Side-chain replacements in a minibinder against SufBD

The target was the SufBD protein of Dielma fastidiosa, possibly a single domain of it.

Target sequence: MAVIYSEEEIRQLIAQLYASDANAGYAALKQLEMMSEEGAAVSLYLDEFFSMLNHKNSYVRNRGLVLIAANAKWDSAQMIDAKLEHFLDHLHDEKPITVRQCVKLLPLLVKDKPELTLKITAALRQAQPMAYSANMQKLIAEDIKQSLALIENAAQR

Starting binder sequence: QRIPDLQYMAQKNGVIQKVIARLKKEFPGLSPEKWAEIFDKADDHAEDFVAKRGTLDEFAREVDALIRRLIQ

Predicted structure:
Amino acid sequence: MAVIYSEEEIRQLIAQLYASDANAGYAALKQLEMMSEEGAAVSLYLDEFFSMLNHKNSYVRNRGLVLIAANAKWDSAQMIDAKLEHFLDHLHDEKPITVRQCVKLLPLLVKDKPELTLKITAALRQAQPMAYSANMQKLIAEDIKQSLALIENAAQR
Amino acid sequence: QRIPDLQYMAQKNGVIQKVIARLKKEFPGLSPEKWAEIFDKADDHAEDFVAKRGTLDEFAREVDALIRRLIQ
Repeated sequence: MAVIYSEEEIRQLIAQLYASDANAGYAALKQLEMMSEEGAAVSLYLDEFFSMLNHKNSYVRNRGLVLIAANAKWDSAQMIDAKLEHFLDHLHDEKPITVRQCVKLLPLLVKDKPELTLKITAALRQAQPMAYSANMQKLIAEDIKQSLALIENAAQR
Repeated sequence: QRIPDLQYMAQKNGVIQKVIARLKKEFPGLSPEKWAEIFDKADDHAEDFVAKRGTLDEFAREVDALIRRLIQ
């Protein structure tokens, strides 16, 4: 039984990803994530999610990263493969929470696209903390180690 | 799959916006560029605050104090 989402419903949720109210943006993100687990309808907007990565508002950039990774399993046209460098640029984002988000999403991306493993692993090993607070630098370093371990453990299976 | 801290950050963002809205009335002469700078610094504080596991009330008090120091 297929769940059918109207184009208007999806477009309204995507519009909320840009809301100045961060709670509204987060609620829309959760809904779009759930829809992405149920089917491919949200993946038709992958190009827009990549454009969100250029936004001045880091919350918008974070939501773009999450939705790209959530739709990797539906990316039959290999748009993510072609634009992977754009995604990986956020390992050097000006906002540390965006860096952490990017790092944490990479094991999920590898799970759905194992052909990207070498490129992603190399990027994680080359990532260096920006000039963030000492606490954030430590958390980012820990996130990188954890993501590399998850990727390496999956590969040894 | 959800990233654990995004909801927490969204709640902190809402608190920052409310504090700034109140302080704009108290300091009406600051430029929009200055308020954007203040917001960015408060948002960075929210990221550090995630590690401390404090309450929203504690965060609101810290943000108010931080912003007043930034305004001088």

All structures and all gains or losses in binding were predicted by computation, and none was confirmed by measurement.

Trial 1. The starting design was the first reference. D5S replaced Asp5 in the binder's first helix, which formed a salt bridge with the target's Arg100. Predicted binding was much weaker, and the binder could not be placed reliably. Serine is short and neutral, so losing the charge pair was the likely cause.

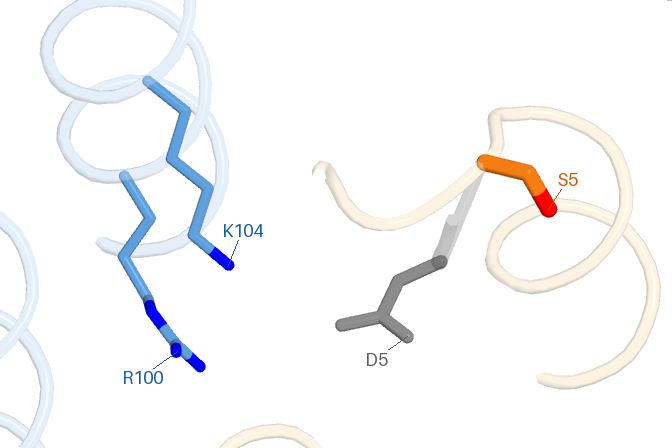
D5S near the target's Arg100 and Lys104, with the old side chain gray, the new one orange and target residues blue. Here and below, any dashes link polar atoms that lie close in one sampled model; the text goes by what most predictions agree on, which may be fewer bonds.

Trial 2. I3S changed a binder loop residue without lasting target contacts. E47M changed Glu47 in the second helix, which rested against the target's Pro96 and Ile97 and hydrogen-bonded to the Ile97 backbone. The calculation disfavored the pair, and the binding geometry became uncertain. Methionine cannot make a comparable hydrogen bond, although I3S may also have contributed.

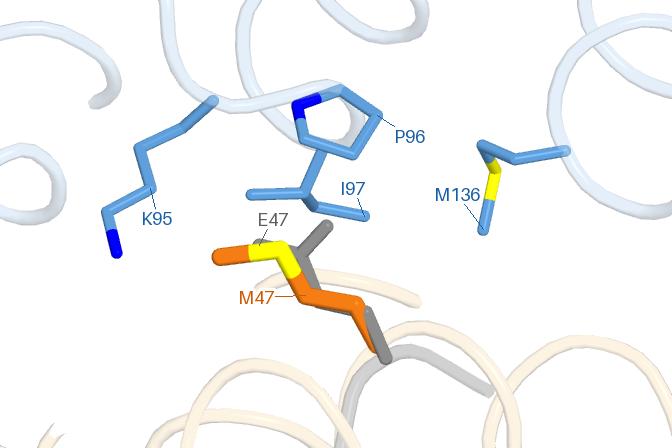
E47M beside the target's Lys95, Pro96, Ile97 and Met136.

Trial 3. D44N replaced the second helix's Asp44, a salt-bridge partner of the target's Lys95. It was expected to hurt binding, and no dependable complex emerged. Asparagine nearly matches aspartate in shape, which suggested that the charge mattered.

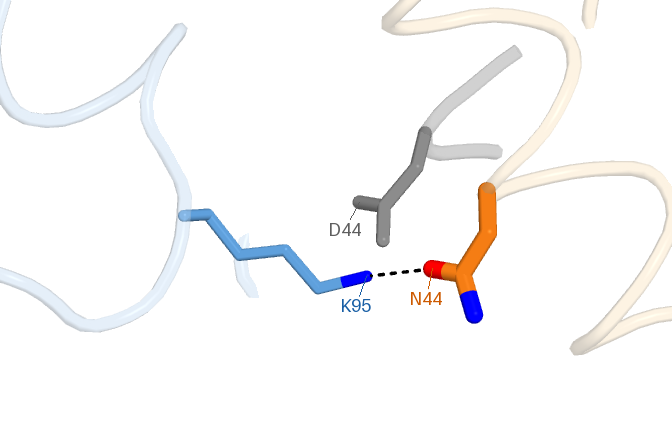
D44N with the target's Lys95.

Trial 4. R2L altered a binder loop residue that made no consistent target contact, while D40Q replaced Asp40, another second-helix partner of the target's Lys95. Predicted binding was weaker, with the binder's position unresolved. Neutralizing Asp40 may have cost an attraction to the lysine, but the two effects were not separated.

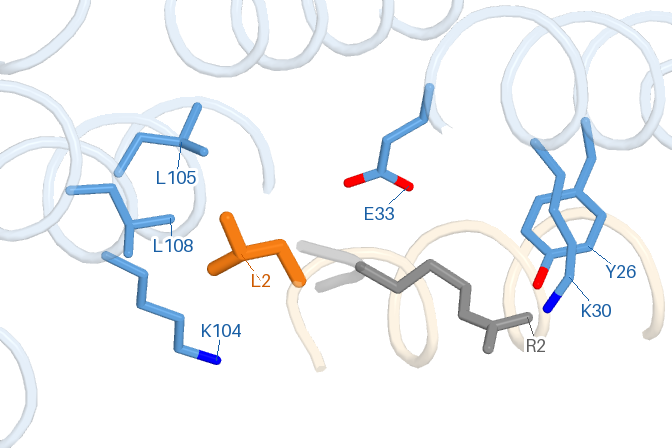
R2L with the target's Tyr26, Lys30, Glu33, Lys104, Leu105 and Leu108.

Trial 5. L6I and A10L both lay in the first helix, where Leu6 nestled against the target's Tyr26, Asn62 and Gln101, and Ala10 against its Ala22 and Asn23. Together they were strongly disfavored by the calculation, which found no convincing arrangement. Isoleucine's branch near the backbone, leucine's greater bulk than alanine, or both may have spoiled a close fit.

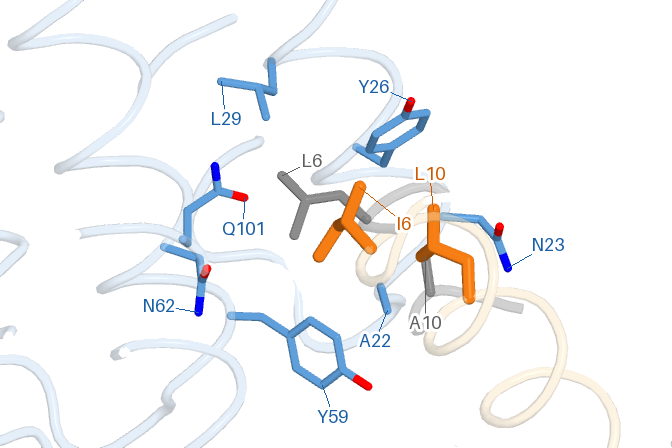
L6I and A10L among target residues including Ala22, Asn23, Tyr26, Asn62 and Gln101.

Trial 6. E47L alone replaced the glutamate lying against the target's Pro96 and Ile97. The replacement was expected to hurt, and it left the docking uncertain. Despite the nonpolar neighbors, this site probably needed a polar tip to bond with the Ile97 backbone.

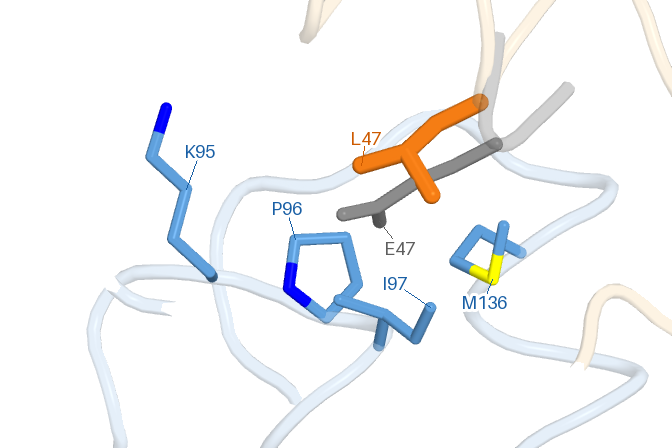
E47L beside the target's Lys95, Pro96, Ile97 and Met136.

Trial 7. Q11Y replaced a first-helix glutamine that only grazed the target's Asn23, and E47L again replaced the partner of the target's Ile97 backbone. The calculation disfavored this variant and could not position it reliably. E47L had done as much alone, so the tyrosine offered no evident rescue.

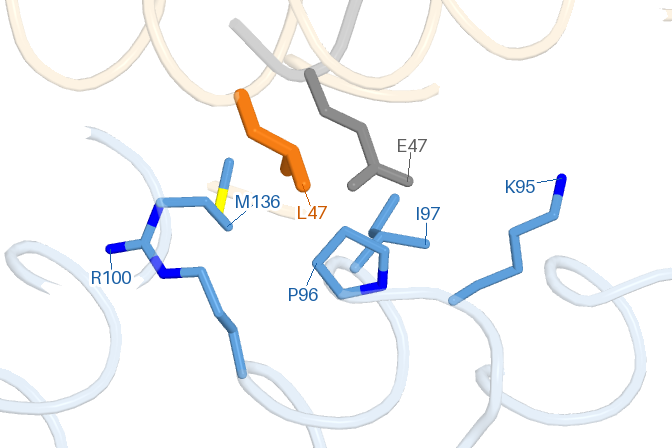
E47L with the target's Lys95, Pro96, Ile97, Arg100 and Met136.

Trial 8. D40E lengthened the binder's Asp40, which paired with the target's Lys95. Predicted binding was essentially unchanged, and the starting design remained the reference. Glu40 kept the salt bridge, suggesting that either acid could reach the lysine.

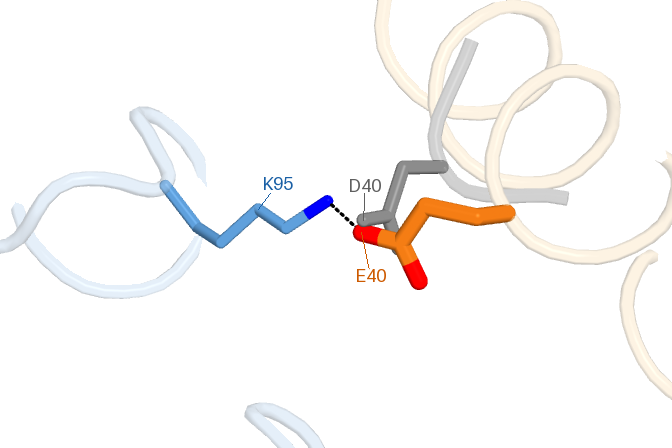
D40E with the target's Lys95.

Trial 9. K34S changed a second-helix lysine with no stable target contact, and E47Q put an amide in place of the acid bonded to the target's Ile97 backbone. The calculation favored the pair, and both entered the reference. Gln47 kept the hydrogen bond and the packing and also met the target's Lys95, while the binder's Ala51 gained contact with the target's Asn135. Ser34 stayed clear of the target. Charge thus seemed dispensable at position 47, although the gain could not be assigned to either replacement.

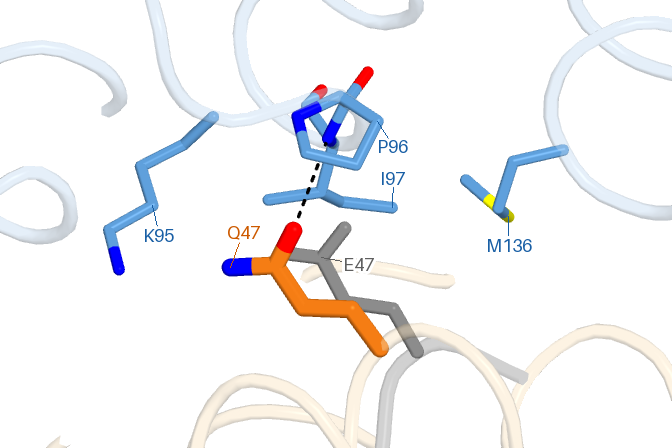
E47Q beside the target's Lys95, Pro96, Ile97 and Met136.

Trial 10. D48T and A51S altered the second helix where Asp48 hydrogen-bonded to the target's Ser133 and Ala51 touched its Asn135. Predicted binding was far weaker, and no trustworthy complex resulted. Threonine may have been a poorer partner for Ser133, or serine a poorer fit against Asn135.

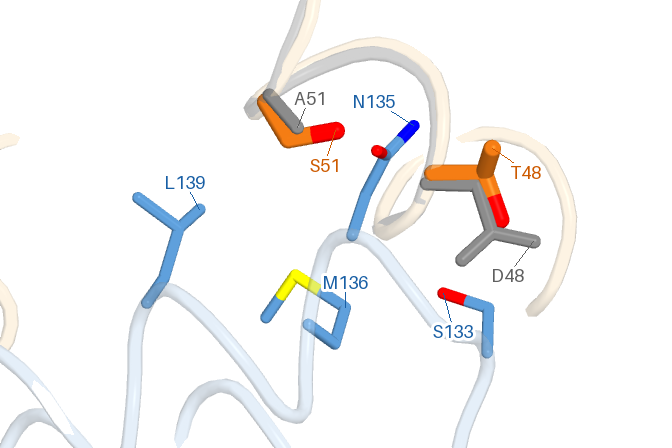
D48T and A51S, overlaid on the reference pose, with the target's Ser133, Asn135, Met136 and Leu139.

Trial 11. N13D charged a first-helix residue that lay against the target's Ala22 and Tyr59. Q47L replaced the glutamine contacting the target's Lys95, Pro96 and Ile97. The pair was expected to hurt considerably, and the binder's placement became doubtful. Leucine again could not supply the hydrogen bond, and a partly buried charge at position 13 may have added a penalty.

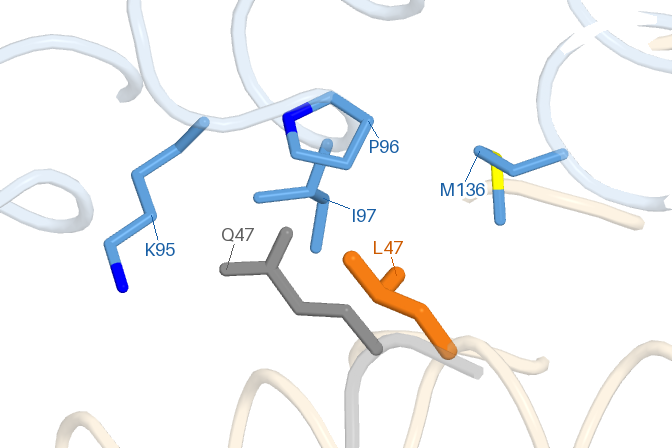
Q47L beside the target's Lys95, Pro96, Ile97 and Met136.

Trial 12. A10V enlarged the alanine facing the target's Ala22 and Asn23, while Q47M replaced the glutamine bonded to its Ile97 backbone. The calculation strongly disfavored them and settled on no reliable geometry. Crowding at position 10 and a lost hydrogen bond at position 47 were both plausible, and both fitted earlier trials.

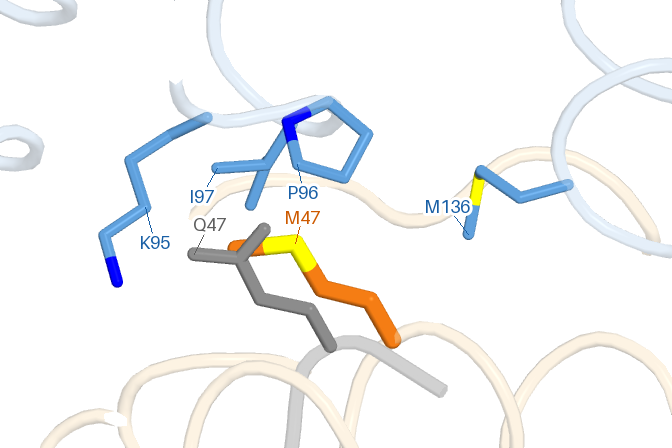
Q47M beside the target's Lys95, Pro96, Ile97 and Met136.

Trial 13. P4D replaced a loop proline just before the binder's first helix, which only brushed the target's Tyr26. Predicted binding was stronger, and Asp4 joined the reference. It packed against Tyr26, hydrogen-bonded to it and formed a salt bridge with the target's Lys30. The gain probably came from these polar interactions, which proline's side chain cannot make.

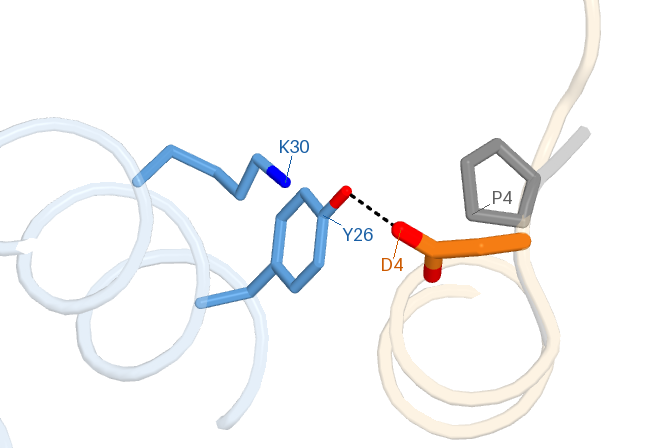
P4D with the target's Tyr26 and Lys30.

Trial 14. D5E and D48E lengthened two binder acids. Asp5 by then paired with the target's Arg100 and Lys104, whereas Asp48 had only slight contact with its Ser133. The combination was expected to help and became the reference. Glu5 kept both salt bridges and reached the target's Ile97, and Glu48 hydrogen-bonded to Ser133 and, through a backbone interaction, to the target's Asn135. The binder's Gln11 gained a backbone hydrogen bond with the target's Asn23, while its Gln47 lost contact with the target's Pro96. Longer reach may have helped at either position.

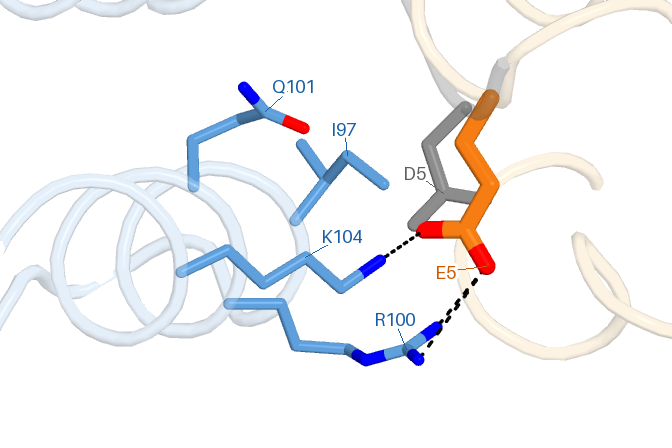
D5E with the target's Ile97, Arg100, Gln101 and Lys104.

Trial 15. V15I enlarged a first-helix valine that had no persistent target contact. The calculation favored it, and it was carried forward. Ile15 also stayed off the target, but the binder's Gln47, Glu48 and Ala51 gained contacts with the target's Pro96, Ser133 backbone and Asn135, respectively. The new hydrogen bonds to the target's Asn23 and Asn135 disappeared. No direct contact explained the gain, which may have reflected packing within the binder.

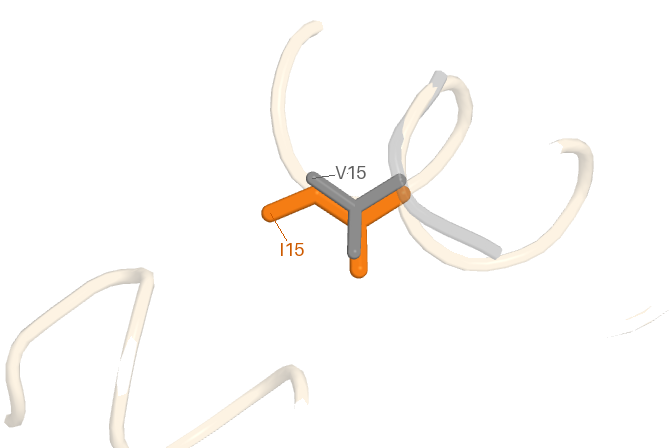
V15I, with no target residue close enough to be drawn.

Trial 16. N13H put a ring in place of the binder asparagine resting against the target's Ala22 and Tyr59. Predicted binding was weaker. His13 kept both neighbors, but the binder's Glu5, Gln47 and Glu48 lost contacts with the target's Ile97, Lys95 and Ser133 backbone, respectively. The larger side chain may have shifted the binder's seating.

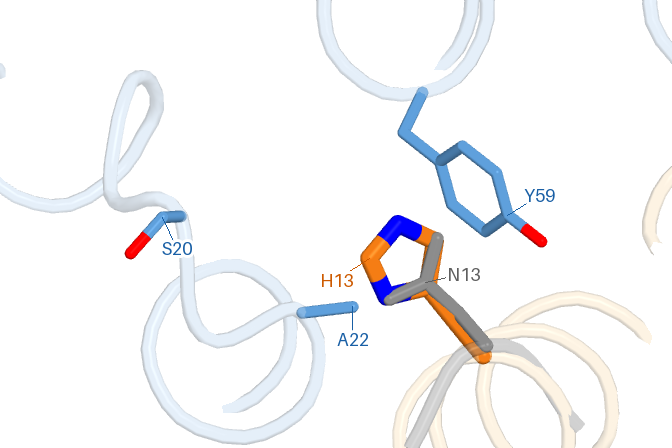
N13H with the target's Ser20, Ala22 and Tyr59.

Trial 17. D43W replaced a second-helix aspartate that touched and hydrogen-bonded to the target's Tyr59. E48L replaced the glutamate bonded to the side chain and backbone of the target's Ser133. These replacements were expected to hurt greatly, and the complex could not be modelled with confidence. Lost hydrogen bonds at either site, or tryptophan's bulk, could have been responsible.

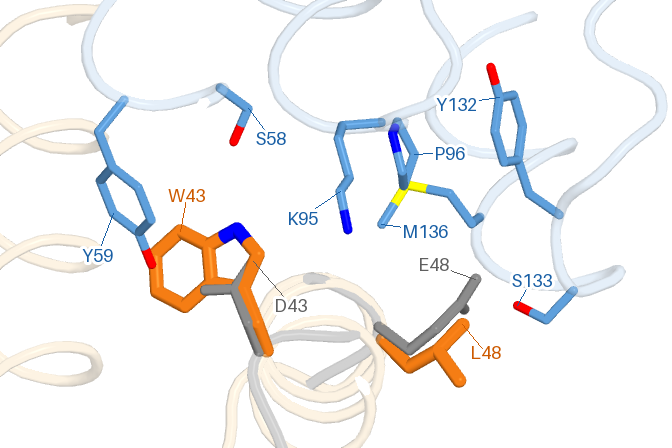
D43W and E48L, overlaid on the reference pose, with target residues including Tyr59 and Ser133.

Trial 18. D44E lengthened the binder aspartate paired with the target's Lys95. Predicted binding was much weaker, with no dependable placement. Since asparagine had also been disfavored, this position appeared to need both aspartate's charge and its short reach.

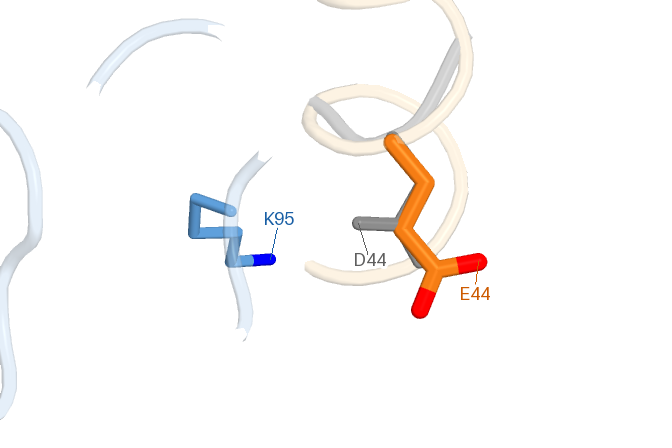
D44E, overlaid on the reference pose, with the target's Lys95.

The best design was the reference from trial 15, carrying P4D, D5E, V15I, K34S, E47Q and D48E. Its interface was modelled with confidence, and its predicted binding was much stronger than at the start.

Final binder sequence: QRIDELQYMAQKNGIIQKVIARLKKEFPGLSPESWAEIFDKADDHAQEFVAKRGTLDEFAREVDALIRRLIQ

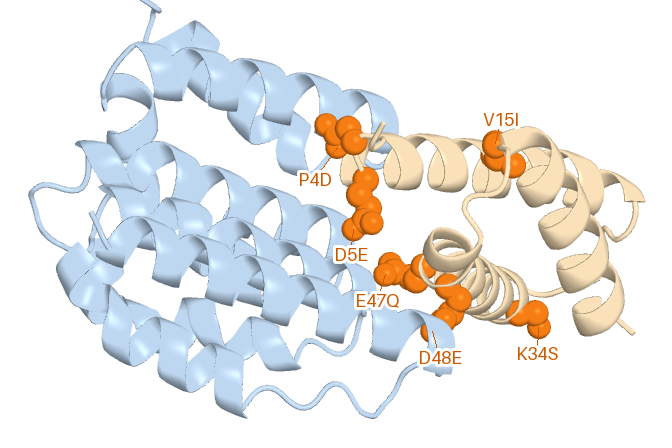
The final complex, with the target pale blue, the binder pale orange and side chains differing from the start as orange spheres.

The predictions favored binder acids facing the target's basic residues: Asp4 at Lys30, an acid at position 5 for Arg100 and Lys104, and specifically Asp44 at Lys95. Position 40 accepted either acid and was not among the final contacts. The favored designs also kept polar partners, with the binder's Gln47 at the target's Ile97 backbone, Glu48 at Ser133 and Asp43 at Tyr59. Close packing came from the binder's Leu6 against the target's Tyr26 and from its compact Ala10 and Asn13 against Ala22, while the binder's Ile15 was favored away from the interface.

The calculations argued against neutralizing binder positions 5 or 44, lengthening Asp44, putting histidine at 13 or making 47 nonpolar. On evidence from paired replacements only, they also discouraged branching Leu6 near the backbone, enlarging Ala10 and placing hydrophobic side chains at 43 and 48.